# Editing a nanobody against a Paenibacillus phosphotransferase

The target is a phosphotransferase from Paenibacillus, possibly just one domain of it.

Target sequence: MNIQNLPIEIKEHIGKVQKITFPKQGHTSTVAILDTCDQKYIIKKTENDLYNEWLSDEYQVLQYLYHTGLPVPKVYSFHREDTSRWLLMDYIDGISLREFLSKMPDLQSKEKAIFNFR

Starting nanobody: EVQLQESGGGLVQAGGSLRLSCAASGSISSINPMGWYRQAPGKQREVVAVITSSGSTSYVDSVKGRFTISRDNAKNTVYLQMNSLKPEDTAVYYCNVFNIGPTPTSEWGKGTLVTVSS

The predicted pose of the binder on its target:
Amino acid sequence: MNIQNLPIEIKEHIGKVQKITFPKQGHTSTVAILDTCDQKYIIKKTENDLYNEWLSDEYQVLQYLYHTGLPVPKVYSFHREDTSRWLLMDYIDGISLREFLSKMPDLQSKEKAIFNFR
Amino acid sequence: EVQLQESGGGLVQAGGSLRLSCAASGSISSINPMGWYRQAPGKQREVVAVITSSGSTSYVDSVKGRFTISRDNAKNTVYLQMNSLKPEDTAVYYCNVFNIGPTPTSEWGKGTLVTVSS
Repeated sequence: MNIQNLPIEIKEHIGKVQKITFPKQGHTSTVAILDTCDQKYIIKKTENDLYNEWLSDEYQVLQYLYHTGLPVPKVYSFHREDTSRWLLMDYIDGISLREFLSKMPDLQSKEKAIFNFR
Repeated sequence: EVQLQESGGGLVQAGGSLRLSCAASGSISSINPMGWYRQAPGKQREVVAVITSSGSTSYVDSVKGRFTISRDNAKNTVYLQMNSLKPEDTAVYYCNVFNIGPTPTSEWGKGTLVTVSS
């Protein structure tokens, strides 16, 4: 994953990417932080059938929680290619969405974890 | 338009079990995560469990290992199997569907009361 191979749909949504940063990676997806002049984004890419399905499930859960009023990161795009899937969302510093969802014992506690975790 | 019908609530002793059902009818998109929320007296509504169209699940920590969300896509019905019930689980349980599509929609059930006595 690099700036040149981002899907056109994503580039049109976020504008010019000034910097791309790769945090410590997991096994199931490639994750990058996209710096633009307006804000930071997280982008995820998966490249096989199983992990593509898991990324679709993550998208559905995030959309569900956001739409039903929980303060979760907003999802901006879920893009499909032949062998890969892409998820564009709000920047979330230092905590994965999967870890956030698995630790929803109290809404206010999760808000503090998201916003105060650095 | 989507209509939701919940059933299965009632009074149960601590340690007991209940199974909630929620049937969705009407115009339902191909990507439609569903879930259960609950609201105890004097408390804010909280998410309990979410299930994606593919059957992937996410739970709040307080119910993990005790509650199981499932769905029957042929019947457009979501279930919540609640085992090892505690007095803290006493609440009105609401199902929700979120239709992801060109015109996103969300619907809530009227709720079903679950009372767990000690």

The site is a mostly helical surface that mixes acidic, polar and hydrophobic side chains. All structures and binding outcomes are computational predictions, and none has been measured.

Each step edits the running best, initially the starting nanobody, which has no reliable pose on the target. Numbering is sequential along each chain rather than by an antibody scheme. CDR1, CDR2 and CDR3 are the nanobody's binding loops.

## Step 1: proline 33 to leucine, threonine 52 to lysine, serine 106 to alanine

With one edit in each CDR, the variant scores below the start. Neither design is placed with confidence, so contacts cannot explain the difference.

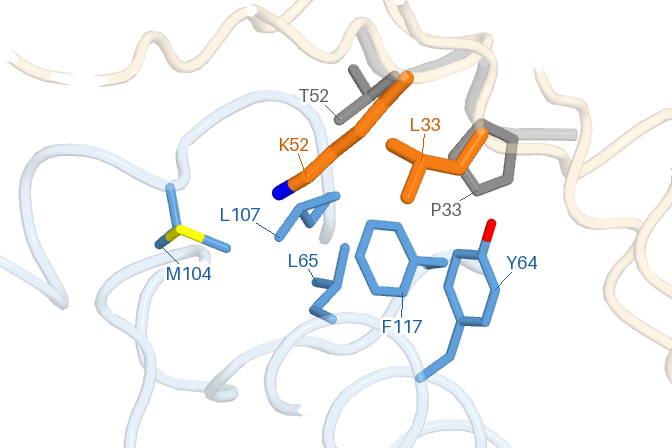
Leu33 and Lys52 near target Tyr64 and Leu65, with the old binder overlaid on the new pose (old side chains gray, new orange, target blue). In every panel, a dashed line is a polar contact in that particular model; a bond that most other predictions lack is treated as absent in the text.

## Step 2: valine 50 to phenylalanine, asparagine 96 to phenylalanine, serine 106 to tyrosine

These CDR2 and CDR3 edits are disfavored by the calculation. The added aromatic rings offer more surface for packing, but the pose remains uncertain.

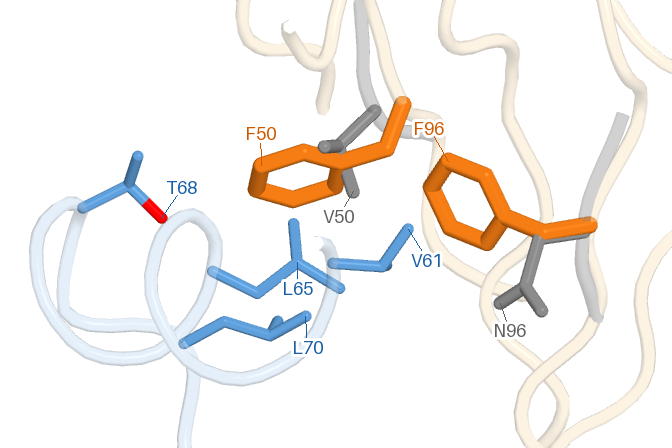
Phe50 and Phe96 with target Val61, Leu65, Thr68 and Leu70.

## Step 3: isoleucine 31 to glutamine, proline 33 to alanine

This CDR1 pair ranks lower. The loop becomes more polar and probably more flexible, still without a dependable pose. The start remains the running best.

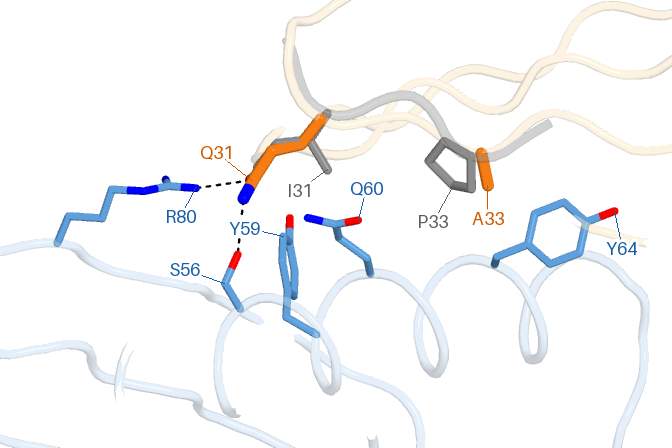
Gln31 and Ala33 with target Tyr59, Gln60 and Tyr64.

## Step 4: serine 58 to leucine

This CDR2 edit gives a predicted gain and is carried forward. A defined pose emerges, with Leu58 against Leu107 in a target loop. Replacing a small hydroxyl side chain with a hydrophobic one plausibly supplies an anchor. In this pose, all three CDRs meet the target's helical stretch from Glu53 to Thr68.

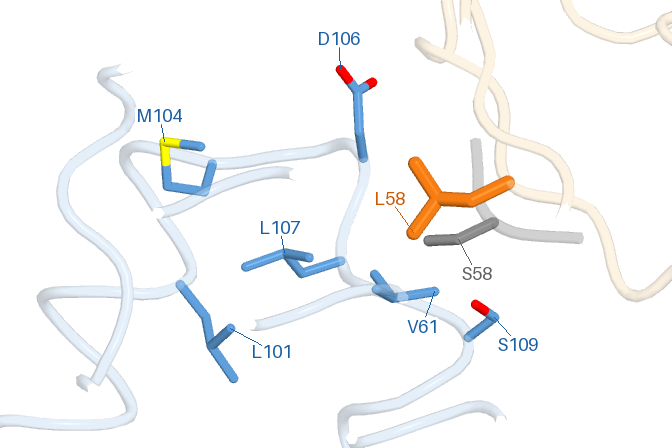
Leu58 with target Val61, Met104 and Leu107.

## Step 5: phenylalanine 98 to tryptophan

The modelled interface deteriorates with this CDR3 edit. Phe98 lies against target Gln63, Tyr64 and His67, whereas the tryptophan variant has no reliable pose. The larger ring may not fit among them.

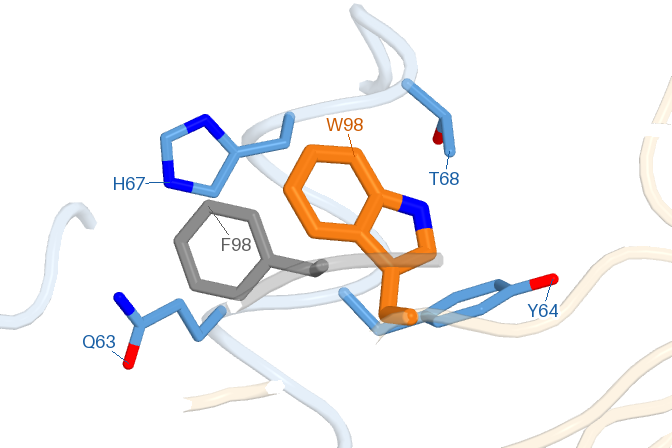
Trp98 with target Gln63, Tyr64 and His67.

## Step 6: serine 53 to phenylalanine, leucine 58 to isoleucine, isoleucine 100 to leucine

Together these edits score below the running best, and the pose becomes uncertain. Beforehand, Ser53 in CDR2 makes a backbone hydrogen bond to target Gln60, Leu58 meets target Leu107, and Ile100 in CDR3 rests on target Tyr59, Gln60 and Gln63. Either added bulk or altered branching could be responsible.

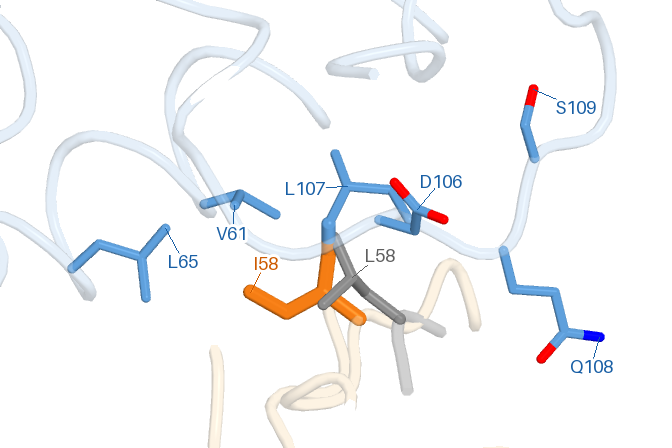
Ile58 with target Val61, Leu65 and Leu107.

## Step 7: serine 53 to proline, serine 54 to lysine

A large predicted loss follows, leaving no trustworthy pose. In the running best, Ser54 touches target Glu53 and hydrogen-bonds to target Asp57. Lysine would seem to suit these acids, but its length, or proline's constraint on the backbone that bonds to target Gln60, may disrupt CDR2.

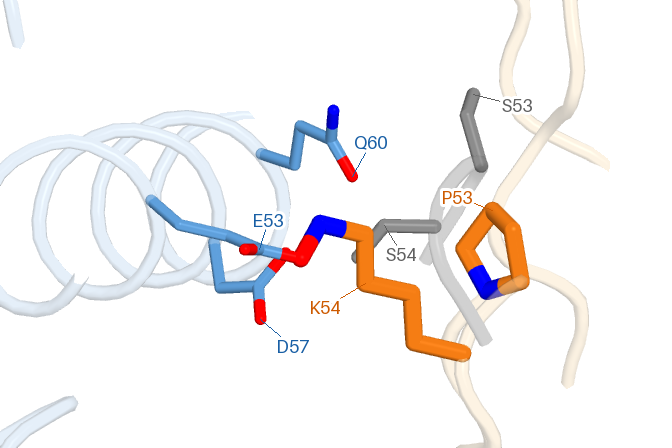
Pro53 and Lys54 with target Glu53, Asp57 and Gln60.

## Step 8: proline 33 to tryptophan, glycine 35 to phenylalanine, isoleucine 100 to tyrosine

The variant ranks far lower and cannot be placed reliably. In CDR1, Pro33 ordinarily sits against target Gln60 and Tyr64, and the Gly35 backbone hydrogen-bonds to that tyrosine. Large rings here and at position 100 probably crowd a close fit.

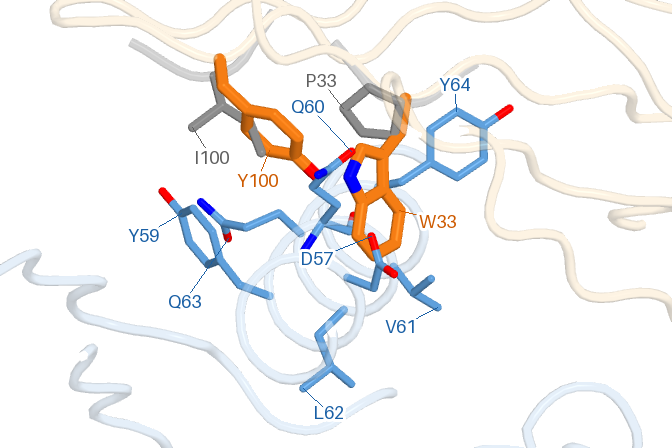
Trp33 and Tyr100, overlaid on the earlier pose, with target Tyr59, Gln60 and Tyr64.

## Step 9: glycine 35 to valine, valine 50 to threonine

The calculation disfavors this pair, and the pose is no longer clear. Both original residues contact target Tyr64, Gly35 through its backbone and Val50 by packing. The edits may crowd the ring or make its surroundings too polar.

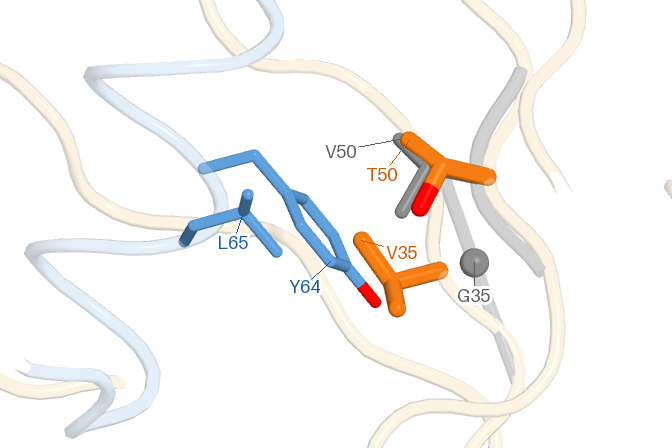
Val35 and Thr50, overlaid on the earlier pose, with target Tyr64 and Leu65.

## Step 10: serine 54 to arginine, serine 106 to arginine

The predicted outcome is essentially unchanged, and neither edit is kept. In a shifted pose, Arg54 replaces serine's hydrogen bond to target Asp57 with a salt bridge. Ser106 in CDR3 only grazes target His67 and Thr68, while Arg106 packs against both and hydrogen-bonds to the His67 backbone. The cost of ordering and desolvating long, charged side chains may offset these contacts.

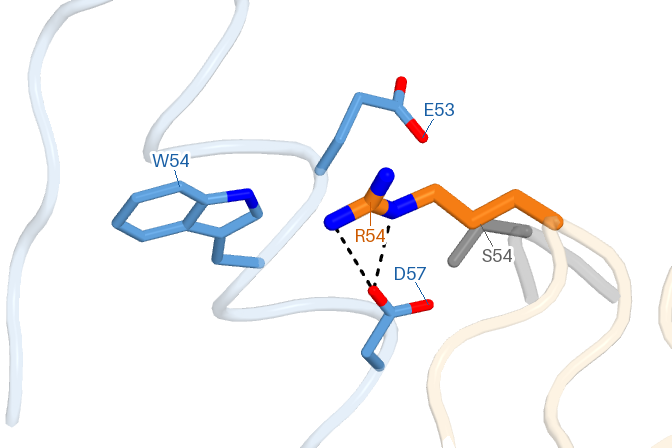
Arg54 with target Glu53, Trp54 and Asp57.

## Step 11: isoleucine 31 to valine, proline 33 to phenylalanine, phenylalanine 98 to serine

This combination scores far below the running best and lacks a credible pose. Ile31 and Pro33 normally cover target Gln60, while Pro33 and Phe98 flank target Tyr64. Shrinking two of these side chains and enlarging the other probably spoils the fit to the helix.

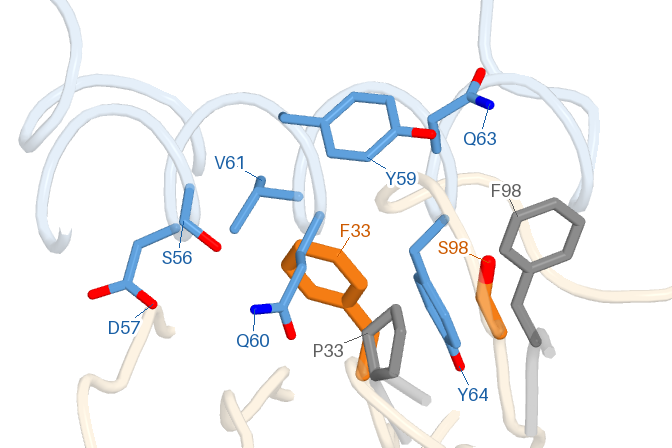
Phe33 and Ser98, overlaid on the earlier pose, with target Gln60, Gln63 and Tyr64.

## Step 12: serine 56 to tyrosine, asparagine 96 to phenylalanine

The modelled interface deteriorates sharply, and no dependable pose remains. The edits replace a CDR2 hydrogen-bond partner of target Asp57 and a CDR3 residue packed against target Tyr64. Either ring may be hard to accommodate, but their effects cannot be separated.

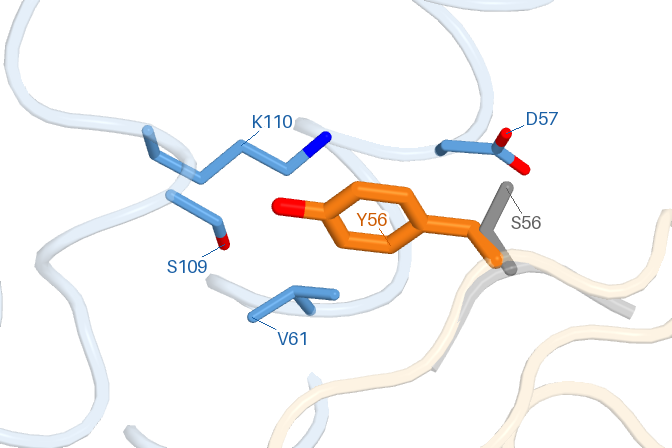
Tyr56, overlaid on the earlier pose, with target Asp57, Val61 and Lys110.

## Step 13: serine 56 to phenylalanine, tyrosine 59 to lysine

This CDR2 pair is favored by the calculation and enters the running best. Phe56 gives up serine's hydrogen bond to target Asp57 but packs against that residue and target Ile114, which Leu58 now also reaches. Lys59 brushes target Lys110, where the tyrosine had no steady contact. Broader hydrophobic packing is a plausible cause, though neither edit is tested alone. A ring can evidently fit at position 56, which casts suspicion on Phe96 or the tyrosine hydroxyl in step 12.

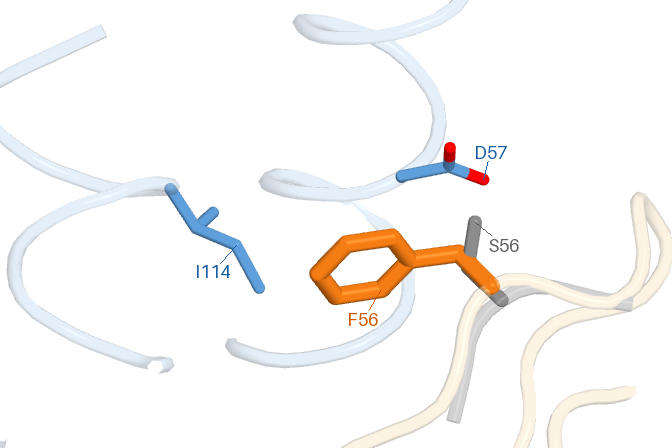
Phe56 with target Asp57 and Ile114.

## Step 14: glycine 35 to isoleucine, valine 50 to leucine, serine 54 to arginine

The result is a large predicted loss, with an unresolved pose. Gly35 and Val50 border target Tyr64, and Ser54 bonds to target Asp57. Since Arg54 is tolerated in step 10, albeit in a different combination, crowding around the tyrosine is the likelier explanation.

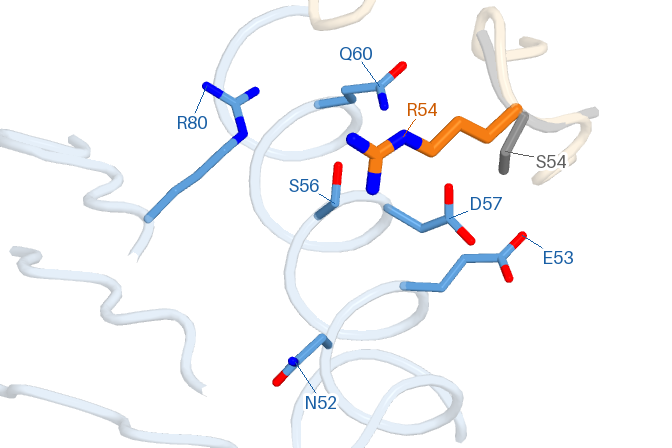
Arg54, overlaid on the earlier pose, with target Glu53, Asp57 and Gln60.

## Step 15: leucine 58 to proline

This single edit ranks far lower, and confidence in the pose disappears. Leu58 by now lies against target Lys110, Glu111 and Ile114. Proline lacks its reach and may also distort the CDR2 backbone.

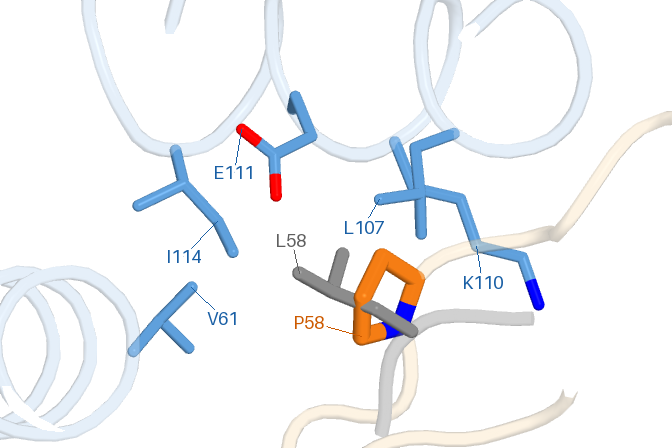
Pro58, overlaid on the earlier pose, with target Lys110, Glu111 and Ile114.

## Step 16: serine 54 to threonine, leucine 58 to phenylalanine, phenylalanine 98 to serine

The variant scores below the running best, in a shifted pose. Thr54 keeps the hydrogen bond to target Asp57, but Phe58 leaves leucine's partners for target Leu65 and Met104. Ser98 retains only a glancing contact with target Tyr64, and Ile100 loses target Gln60. New contacts elsewhere, including Phe56 against target Leu107, apparently fail to compensate for thinner CDR3 packing.

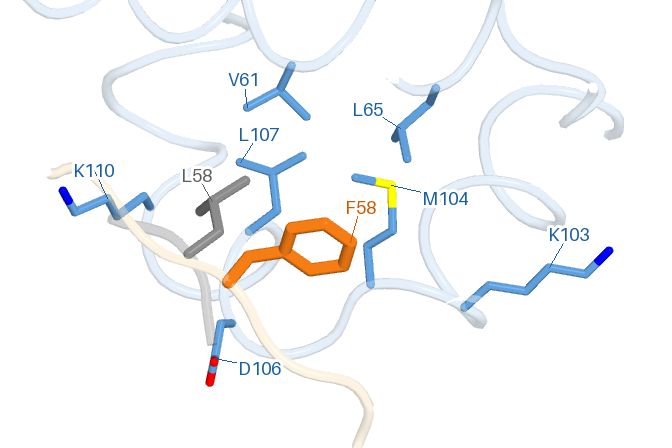
Phe58 with target Leu65, Met104 and Leu107.

## Step 17: isoleucine 31 to valine, proline 33 to tyrosine, isoleucine 100 to alanine

These edits are strongly disfavored by the calculation. All three original residues touch target Gln60, but the variant adopts a different pose. Val31 meets target Arg98 and Leu101, and Ala100 meets target Leu97. Tyr33 packs against target Leu70, Val72 and Leu101 and hydrogen-bonds to the target's Pro71 backbone. This arrangement seems a poor substitute for the original fit.

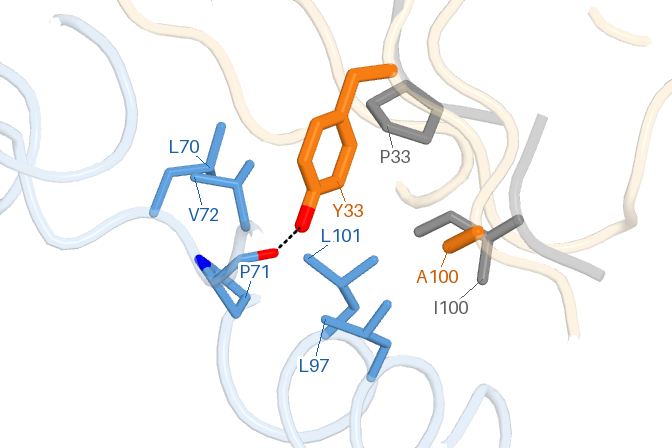
Tyr33 and Ala100 with target Leu70, Pro71, Val72, Leu97 and Leu101.

## Step 18: phenylalanine 98 to leucine, isoleucine 100 to methionine, serine 106 to threonine

The modelled interface improves, and all three CDR3 edits are kept. Leu98 retains target Gln63, Tyr64 and His67, while Met100 retains target Tyr59, Gln60 and Gln63. Thr106 packs against target His67, which serine only skims, and Pro104 joins it. Meanwhile, Gly35 loses its bond to target Tyr64, and Leu58 loses target Ile114. More adaptable side chains may seat CDR3 better, but no single edit can be credited.

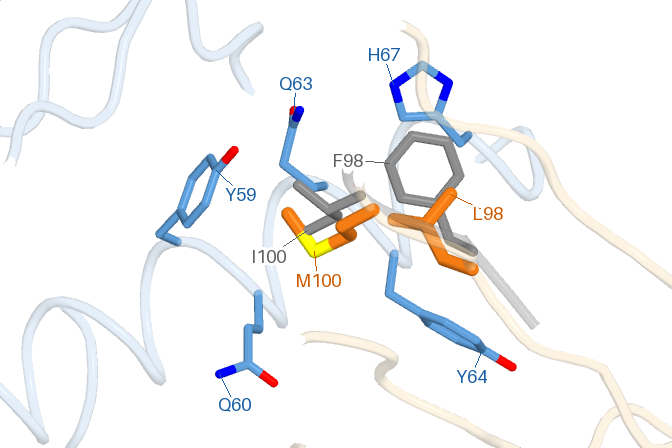
Leu98 and Met100 with target Tyr59, Gln60, Gln63, Tyr64 and His67.

## The resulting design

The best design overall combines Phe56, Leu58, Lys59, Leu98, Met100 and Thr106. It ranks far above the start and has a confidently predicted interface.

Final sequence: EVQLQESGGGLVQAGGSLRLSCAASGSISSINPMGWYRQAPGKQREVVAVITSSGFTLKVDSVKGRFTISRDNAKNTVYLQMNSLKPEDTAVYYCNVLNMGPTPTTEWGKGTLVTVSS

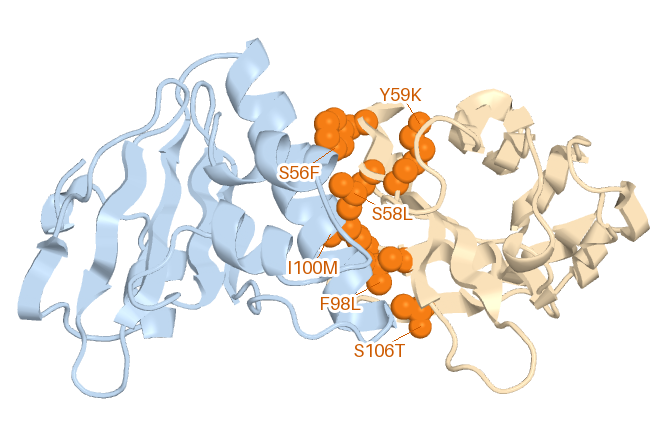
The final complex, with the target pale blue, the binder pale orange and side chains that differ from the start as orange spheres.

## What the predictions favor

The predictions favor a close fit along the target helix bearing Gln60, Tyr64 and His67. Binder Ile31, Pro33 and Met100 cover target Gln60, while Pro33, Val50, Asn96 and Leu98 surround target Tyr64, with Asn96 supplying a hydrogen bond. Medium-sized hydrophobic side chains appear to suit positions 98 and 100, and compact Pro104 and Thr106 rest on target His67. Framework Tyr37, Val47 and Trp108 extend the interface to target Thr68 and Leu70.

In CDR2, the small hydroxyl side chains of Thr52 and Ser54 hydrogen-bond to target Asp57, and the Ser53 backbone bonds to target Gln60. Hydrophobic packing is favored alongside them, with Phe56 on target Asp57 and Val61, and Leu58 on target Leu107 and Glu111. Leu58 is the only edit that gives a predicted gain in isolation.

Proline at binder position 58 and tryptophan at 98 are each disfavored alone. Added bulk at 33, 35, 50 or 96 and very small residues at 98 or 100 also look best avoided, although that evidence comes from combined edits. Extra charged contacts at the edges bring no predicted benefit.